Scientist: Which surface of this bacterial DUF3010 domain-containing protein does the antibody Fv cover? Here are the starting sequences.

Target: MKVIAIDIDSSRVIIYAIELLDDGTISNITGDFKSITIKDDYDNSEIREFQSTIHSFFDNLNPTKIAVLKRMTKGKFAASPVSFKLEGLIQCYQNCDVQFVSPLTLNAFYKKNVSTIELQNKYQTNAARLAQYLIS

Antibody: VH: EVQLVQSGAEVKKPGSSVKVSCKASGYGMMLIFLHWVRQAPGQGLEWIGEISTYYTDTKYNQKFKDRATLTVDKSTSTAYMELSSLRSEDTAVYYCARKGFDYVSRALLVWGQGTLVTVSS VL: DIQMTQSPSSVSASVGDRVTITCKASQSISNYLAWYQQKPGKSPKLLIYKNEPADSGVPSRFSDSGSGTDFTLTISSLQPEDFATYFCQQYYSSPWTFGGGTKVEIK

In silico complex, binder last:
């Protein structure tokens, strides 16, 4: 079972992908595609390249689950507009439905469960937490 | 470890064509944005062009657009650069390279080992 | 095309020396500059782009500075493995052009 977890921080899309093997071990299958950053979301070639890159990564892995961590859409703490533009481009992937998971759902899960995924990069913490949740 | 593995050295006559291959090996390697660069002996680097393997879109340095052809075979994860109407000044090491995944970067992160093409009569 | 002028063309230096290489663009390229290292018989290796190391394996003795048209690569304390040719590359506009290179040689 292969899952891809996504955390969007402003114009940076953070990726953590894992495979749950038949023997119950967890393999990190993210490779070198740990994040991708948009500089100018008004540049059509940047936007097309972003979409083609992340959709191609999904095609290459052929995952059973893809999920994006939800962010606030309104109010003082709303995520930046560019983050929702990137989310929409991710959601357009046609070969696997994209799920959206609340931070509250993750927090509730980790009150009862211990994180077992080792991190090499602190910025991937939320994506890795989401990835473990997806295989539970 | 991720690698780009290129075809072997070639000796060609002026007026002929050469086709260099570049194959991805290792897990997680994608050929989405593959570039071709050459280096004449004792000289600097010269960008030939790029191919988006997802859309099969090509972009060429204007210097090469009439002689260079970039293609990809997705089924074998292999990219090709063909250069026609070869001249002695085309003698160089030809590299394939993949950019990083930071979209704002066109910096070339992963390089093939290079393919020497010698054009002589 | 944006011309990249790199200087010096060669440097003779000893282990422990501080080495500075400059790269000048024919027009502003903001900070869209990369630095590569190339050892004889090997393909280029990306060292720095956007003023950041390419990965965690790049030694901290390599740093760069500049924006606009004038850029520098600094090796703060030269090591034996640093004797190589260094190239700058602009990625502001197509075609992606390179500097002529700087060979760092053993004194």
């Amino acid at each position: 079972m292969k899952v891809i977890a996504i955390d969007i921080d402003s114009s940076r899309v953070i990726i953590y992908a894992i495979e749950l093997l038949d023997d119950g071990t967890i393999s990190n299958i993210t490779g070198d595609f740990k994040s991708i950053t948009i500089k100018d979301d008004y540049d059509n070639s940047e936007i097309r390249e972003f979409q083609s890159t992340i959709h191609s990564f999904f095609d290459n892995l052929n995952p059973t689950k893809i999920a994006v961590l939800k962010r606030m859409t309104k109010g003082k703490f709303a995520a930046s507009p560019v983050s929702f533009k990137l989310e929409g481009l991710i959601q357009c992937y046609q070969n696997c439905d994209v799920q959206f998971v609340s931070p509250l759902t993750l927090n509730a899960f980790y009150k009862k469960n211990v994180s077992t995924i080792e991190l090499q990069n602190k910025y991937q913490t939320n994506a890795a937490r989401l990835a473990q949740y997806l295989i539970s | 470890e991720v690698q780009l593995v290129q075809s072997g050295a070639e000796v060609k006559k002026p007026g002929s064509s050469v086709k260099v291959s570049c194959k991805a090996s290792g897990y997680g390697m994608m050929l989405i944005f593959l570039h071709w660069v050459r280096q004449a002996p004792g000289q600097g680097l010269e960008w030939i062009g790029e191919i988006s393997t997802y859309y099969t879109d090509t972009k060429y340095n204007q210097k090469f657009k009439d002689r260079a052809t970039l293609t990809v075979d997705k089924s074998t994860s292999t990219a090709y650069m063909e250069l026609s109407s070869l001249r002695s000044e085309d003698t160089a090491v030809y590299y394939c390279a993949r950019k990083g995944f930071d979209y704002v970067s066109r910096a070339l992160l992963v390089w093939g080992q290079g393919t020497l093409v010698t054009v002589s009569s | 095309d944006i011309q990249m002028t790199q200087s010096p063309s060669s440097v003779s230096a000893s282990v422990g020396d501080r080495v500075t290489i400059t790269c000048k663009a024919s027009q502003s390229i903001s900070n869209y500059l990369a630095w590569y290292q190339q050892k004889p018989g090997k393909s280029p290796k990306l060292l720095i782009y956007k003023n950041e190391p390419a990965d965690s394996g790049v030694p901290s003795r390599f740093s760069d500075s500049g924006s606009g048209t004038d850029f520098t690569l600094t090796i703060s304390s030269l090591q034996p493995e640093d004797f190589a040719t260094y190239f700058c590359q602009q990625y502001y506009s197509s075609p992606w052009t390179f500097g002529g290179g700087t060979k760092v040689e053993i004194k």

Colleague: Mainly a helix face, from target S45 to N60, plus the neighbouring loops and strand around target D32, F33 and K39. Numbering is sequential along each chain, without an antibody scheme. The structures and the effects on binding are all computational predictions rather than measurements.

Scientist: Heavy K99 forms a salt bridge with target E49, and heavy D102 grazes target T37. Should I expect heavy K99H+D102H to boost binding?

Colleague: No, expect little change. Heavy H99 hydrogen-bonds to target E49, heavy H102 makes backbone hydrogen bonds with target T37, and heavy Y103 gains target K39. These may offset the lost salt bridge. The parent sequence, our running best, stays.

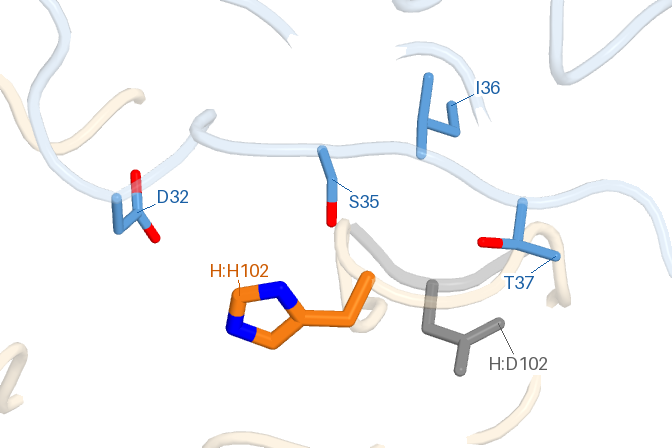
Heavy D102H near target T37, with the old side chain gray, the new one orange and target residues blue. Here and below, any dashes link polar atoms that lie close in one sampled model; the discussion ignores those that don't recur across predictions.

Scientist: Heavy M30 rests against target F57. Does M30I reduce affinity?

Colleague: No, predicted affinity increases, and this variant becomes the parent sequence. Isoleucine only brushes target T53, S56 and F57, so the contacts don't explain the gain.

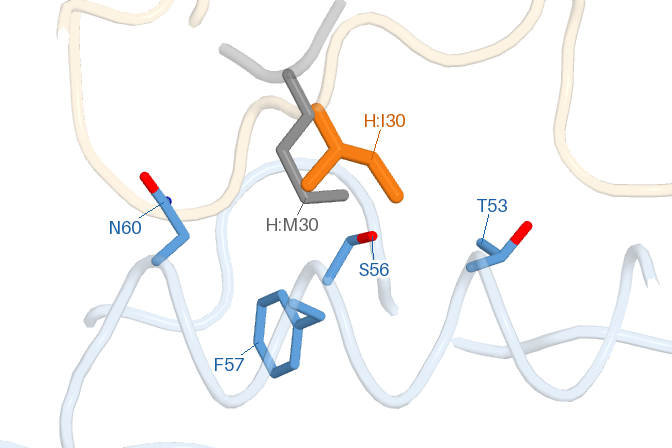
Heavy M30I beside target T53, S56 and F57.

Scientist: Heavy Y55 grazes target R48, while heavy F101 nestles against target D32, F33 and T53. Does heavy Y55W+F101K leave binding intact?

Colleague: No, it severely impairs predicted binding. The antibody can't be placed reliably. Putting a charge where the phenyl ring sat may be costly, but neither mutation is tested alone.

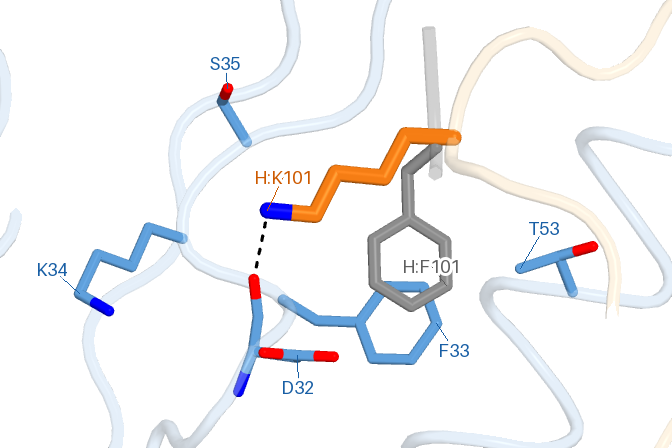
Heavy F101K near target D32, F33 and T53.

Scientist: Heavy Y103 lies against target E46 and E49. Is Y103F expected to increase affinity?

Colleague: No real change is expected, so tyrosine stays. Phenylalanine keeps both contacts and adds target I36, T37, I38 and F50. The hydroxyl seems dispensable, or the extra packing compensates.

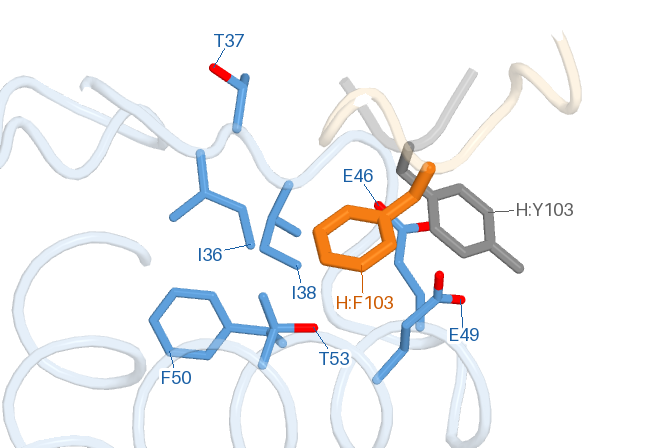
Heavy Y103F among target I36, E46, E49 and F50.

Scientist: Heavy I30 lightly touches target T53, S56 and F57. Does I30Y cost us anything?

Colleague: Yes, some predicted binding is lost. Tyrosine meets target F33 and F57, yet its rigid, polar-tipped ring may suit this hydrophobic patch less than an aliphatic chain does.

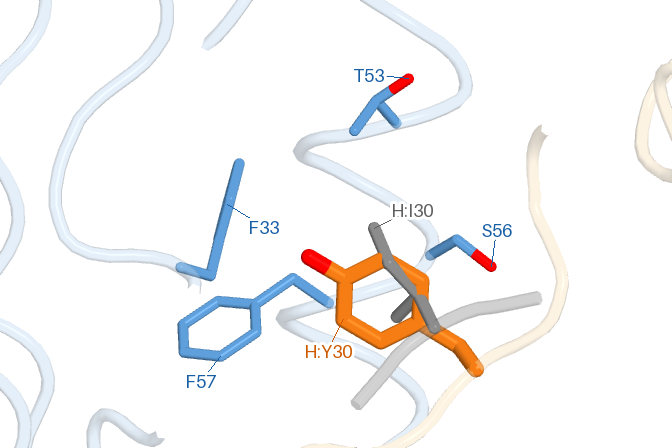
Heavy I30Y beside target F33 and F57.

Scientist: Heavy K99 pairs with target E49, and heavy V104 leans on target K39. Should I expect heavy K99R+V104N to boost binding?

Colleague: Yes, a large boost is predicted, and both mutations enter the parent sequence. Arginine keeps the salt bridge, while asparagine retains target K39 and hydrogen-bonds to target E46. Heavy I30 also reaches target N60, and heavy D102 contacts target T37 and bonds to its backbone. A richer polar network may be responsible, though neither mutation can take sole credit.

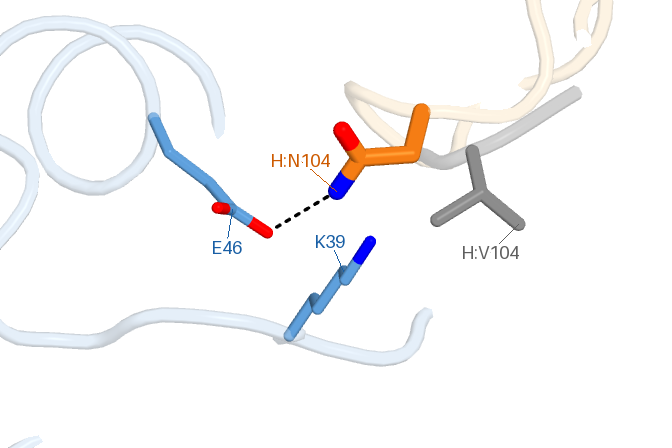
Heavy V104N near target K39 and E46.

Scientist: Heavy Y55 now skims target S52, and light K50 sits near another positive charge, target K39. Does heavy Y55D + light K50L reduce affinity?

Colleague: No, modelled affinity seems steady, and the parent sequence stays. Neither new residue keeps a target contact, suggesting the charge repulsion matters little or the two effects cancel.

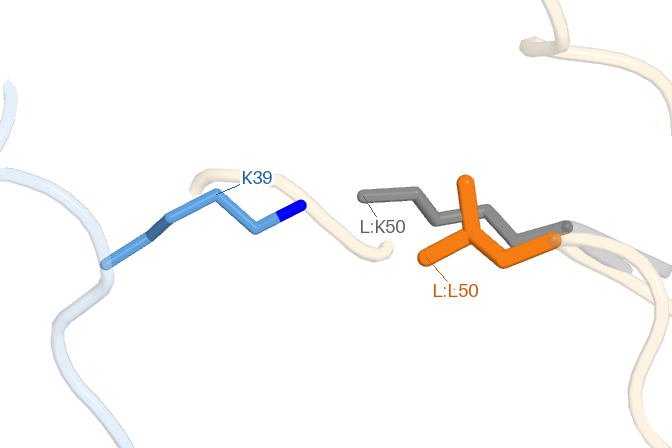
Light K50L with target K39.

Scientist: Heavy M29 makes glancing contact with target D32 and N60. Does M29N leave binding intact?

Colleague: No, it impairs predicted binding. Asparagine brushes only target N60. Such faint contacts offer no clear explanation.

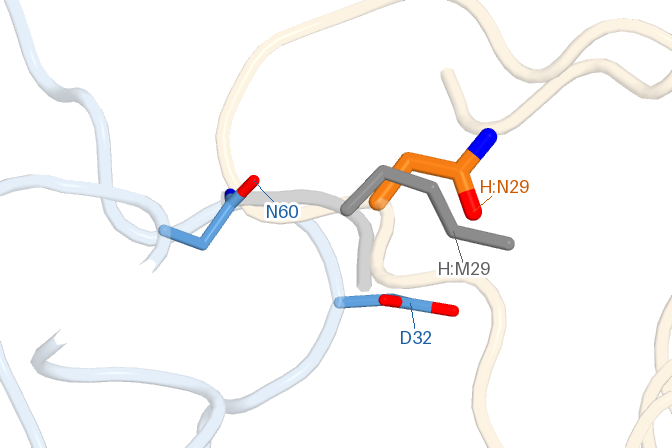
Heavy M29N near target D32 and N60.

Scientist: Heavy I30 now sits against target F57 and N60. Is returning to methionine with I30M expected to increase affinity?

Colleague: No, it is expected to stay about level, so isoleucine remains. Methionine keeps those contacts and adds target F33. Isoleucine's earlier advantage apparently depends on the surrounding sequence.

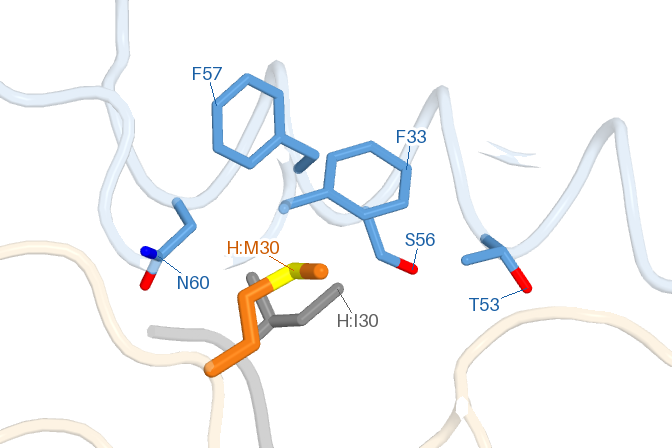
Heavy I30M beside target F33, F57 and N60.

Scientist: Heavy R98 forms a salt bridge with target D32. Does R98N cost us any binding?

Colleague: Yes, the predicted loss is large. Asparagine has no lasting target contact, and the antibody shifts. Despite new contacts elsewhere, heavy V2 loses target D32, and heavy Y103 loses target S45 and E49. The salt bridge probably anchors the antibody's orientation.

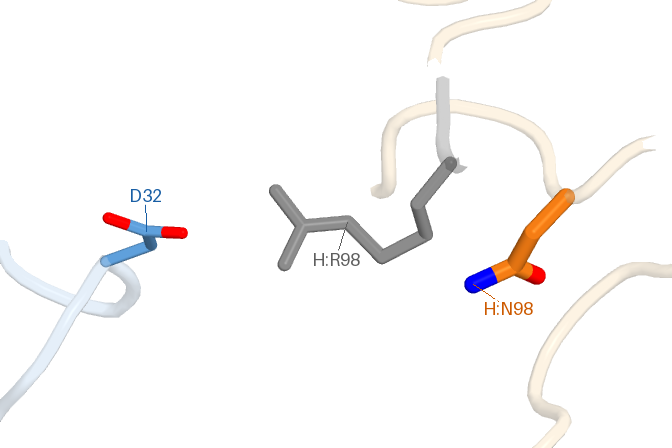
Heavy R98N with target D32.

Scientist: Heavy T56 has no stable target contact, while heavy F101 touches target D32, F33 and T53. Should I expect heavy T56D+F101L to boost binding?

Colleague: No, expect a steep decline. Aspartate stays out of contact, and leucine keeps only target F33. Heavy Y103 loses target S45 and E49, and heavy N104 loses its bond to target E46. The ring may brace this CDR-H3 loop, though extra negative charge near an acidic surface could also hurt.

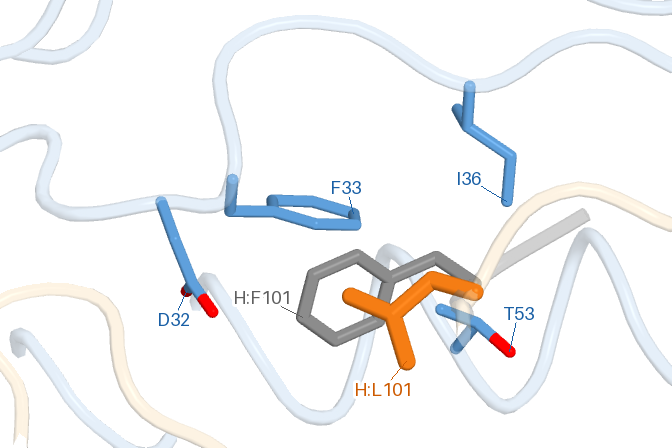
Heavy F101L near target D32, F33 and T53.

Scientist: Heavy M29 grazes target D32 and N60, heavy I30 contacts target F57 and N60, and heavy N104 touches target K39 and bonds to target E46. Does heavy M29S+I30M+N104L reduce affinity?

Colleague: No, computed affinity increases, making this the parent sequence. Serine forms a backbone hydrogen bond with target N60, methionine adds target F33, and heavy Y54 gains hydrogen bonds to target S56 and N60. Leucine just skims target K39, so the bond to target E46 seems dispensable. Bonding around target N60 may explain the gain. Heavy I30M alone is neutral, and the other mutations aren't isolated.

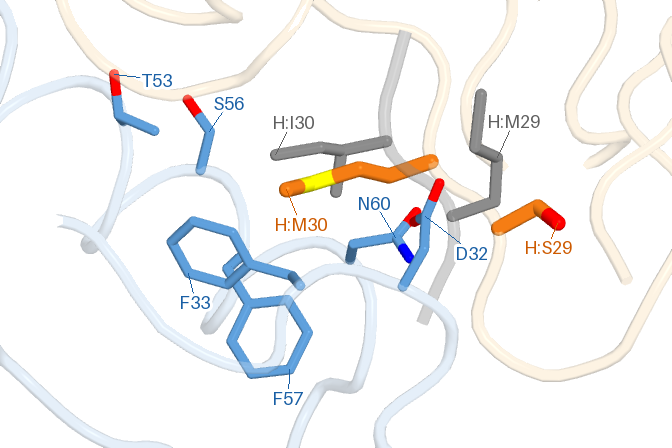
Heavy M29S+I30M near target F33, F57 and N60.

Scientist: Heavy M30 lies against target F33, F57 and N60. Does M30R leave binding intact?

Colleague: No, predicted binding suffers greatly. No trustworthy arrangement of the complex emerges. Burying a charge between two phenylalanines is probably unfavorable.

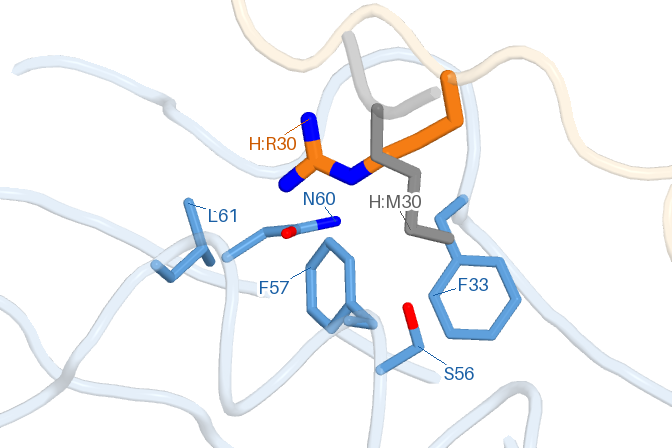
Heavy M30R beside target F33, F57 and N60.

Scientist: Heavy Y27 hydrogen-bonds to target E19 and touches target N28 and I29. Heavy Y54 lies along target S56, D59 and N60, bonding to the first and last. Is heavy Y27D+Y54T expected to increase affinity?

Colleague: No, a decrease is expected. Aspartate keeps target I29 and adds a backbone bond to target G31, while threonine contacts only target S52. Heavy Y55 trades target S52 and H55 for target E49. The shorter side chains probably can't replace the tyrosines' reach, though either mutation could be responsible.

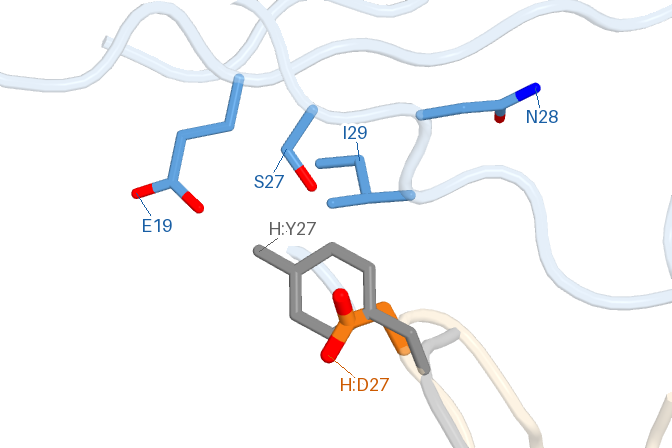
Heavy Y27D near target E19, N28 and I29.

Scientist: Which variant comes out best overall?

Colleague: Heavy M29S+K99R+V104L, relative to the start, with heavy position 30 back at methionine. It is predicted to bind far better, with a confidently modelled interface.

Its sequence: VH: EVQLVQSGAEVKKPGSSVKVSCKASGYGSMLIFLHWVRQAPGQGLEWIGEISTYYTDTKYNQKFKDRATLTVDKSTSTAYMELSSLRSEDTAVYYCARRGFDYLSRALLVWGQGTLVTVSS VL: DIQMTQSPSSVSASVGDRVTITCKASQSISNYLAWYQQKPGKSPKLLIYKNEPADSGVPSRFSDSGSGTDFTLTISSLQPEDFATYFCQQYYSSPWTFGGGTKVEIK

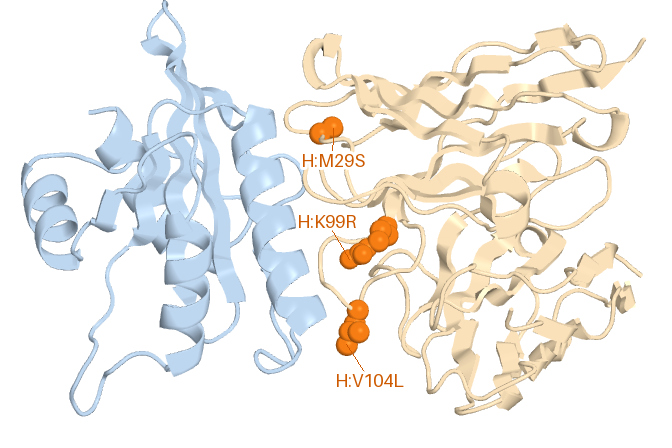
The final complex, with the target pale blue, the antibody pale orange and side chains differing from the start as orange spheres.

Scientist: So what does this target want from a binder?

Colleague: The predictions favor positive charges facing its acids: heavy R98 at target D32, and heavy R99 and R106 at target E49. They favor methionine or isoleucine at heavy 30 against target F57, phenylalanine at heavy 101 against target F33, and tyrosine or phenylalanine at heavy 103. Heavy S29, Y27 and Y54 supply hydrogen bonds, though their support, like that for heavy F101, comes from combined mutations.

They disfavor tyrosine or arginine at heavy 30 and asparagine at heavy 29 or 98. Be wary, too, of replacing heavy F101 or shortening heavy Y27 and Y54 together.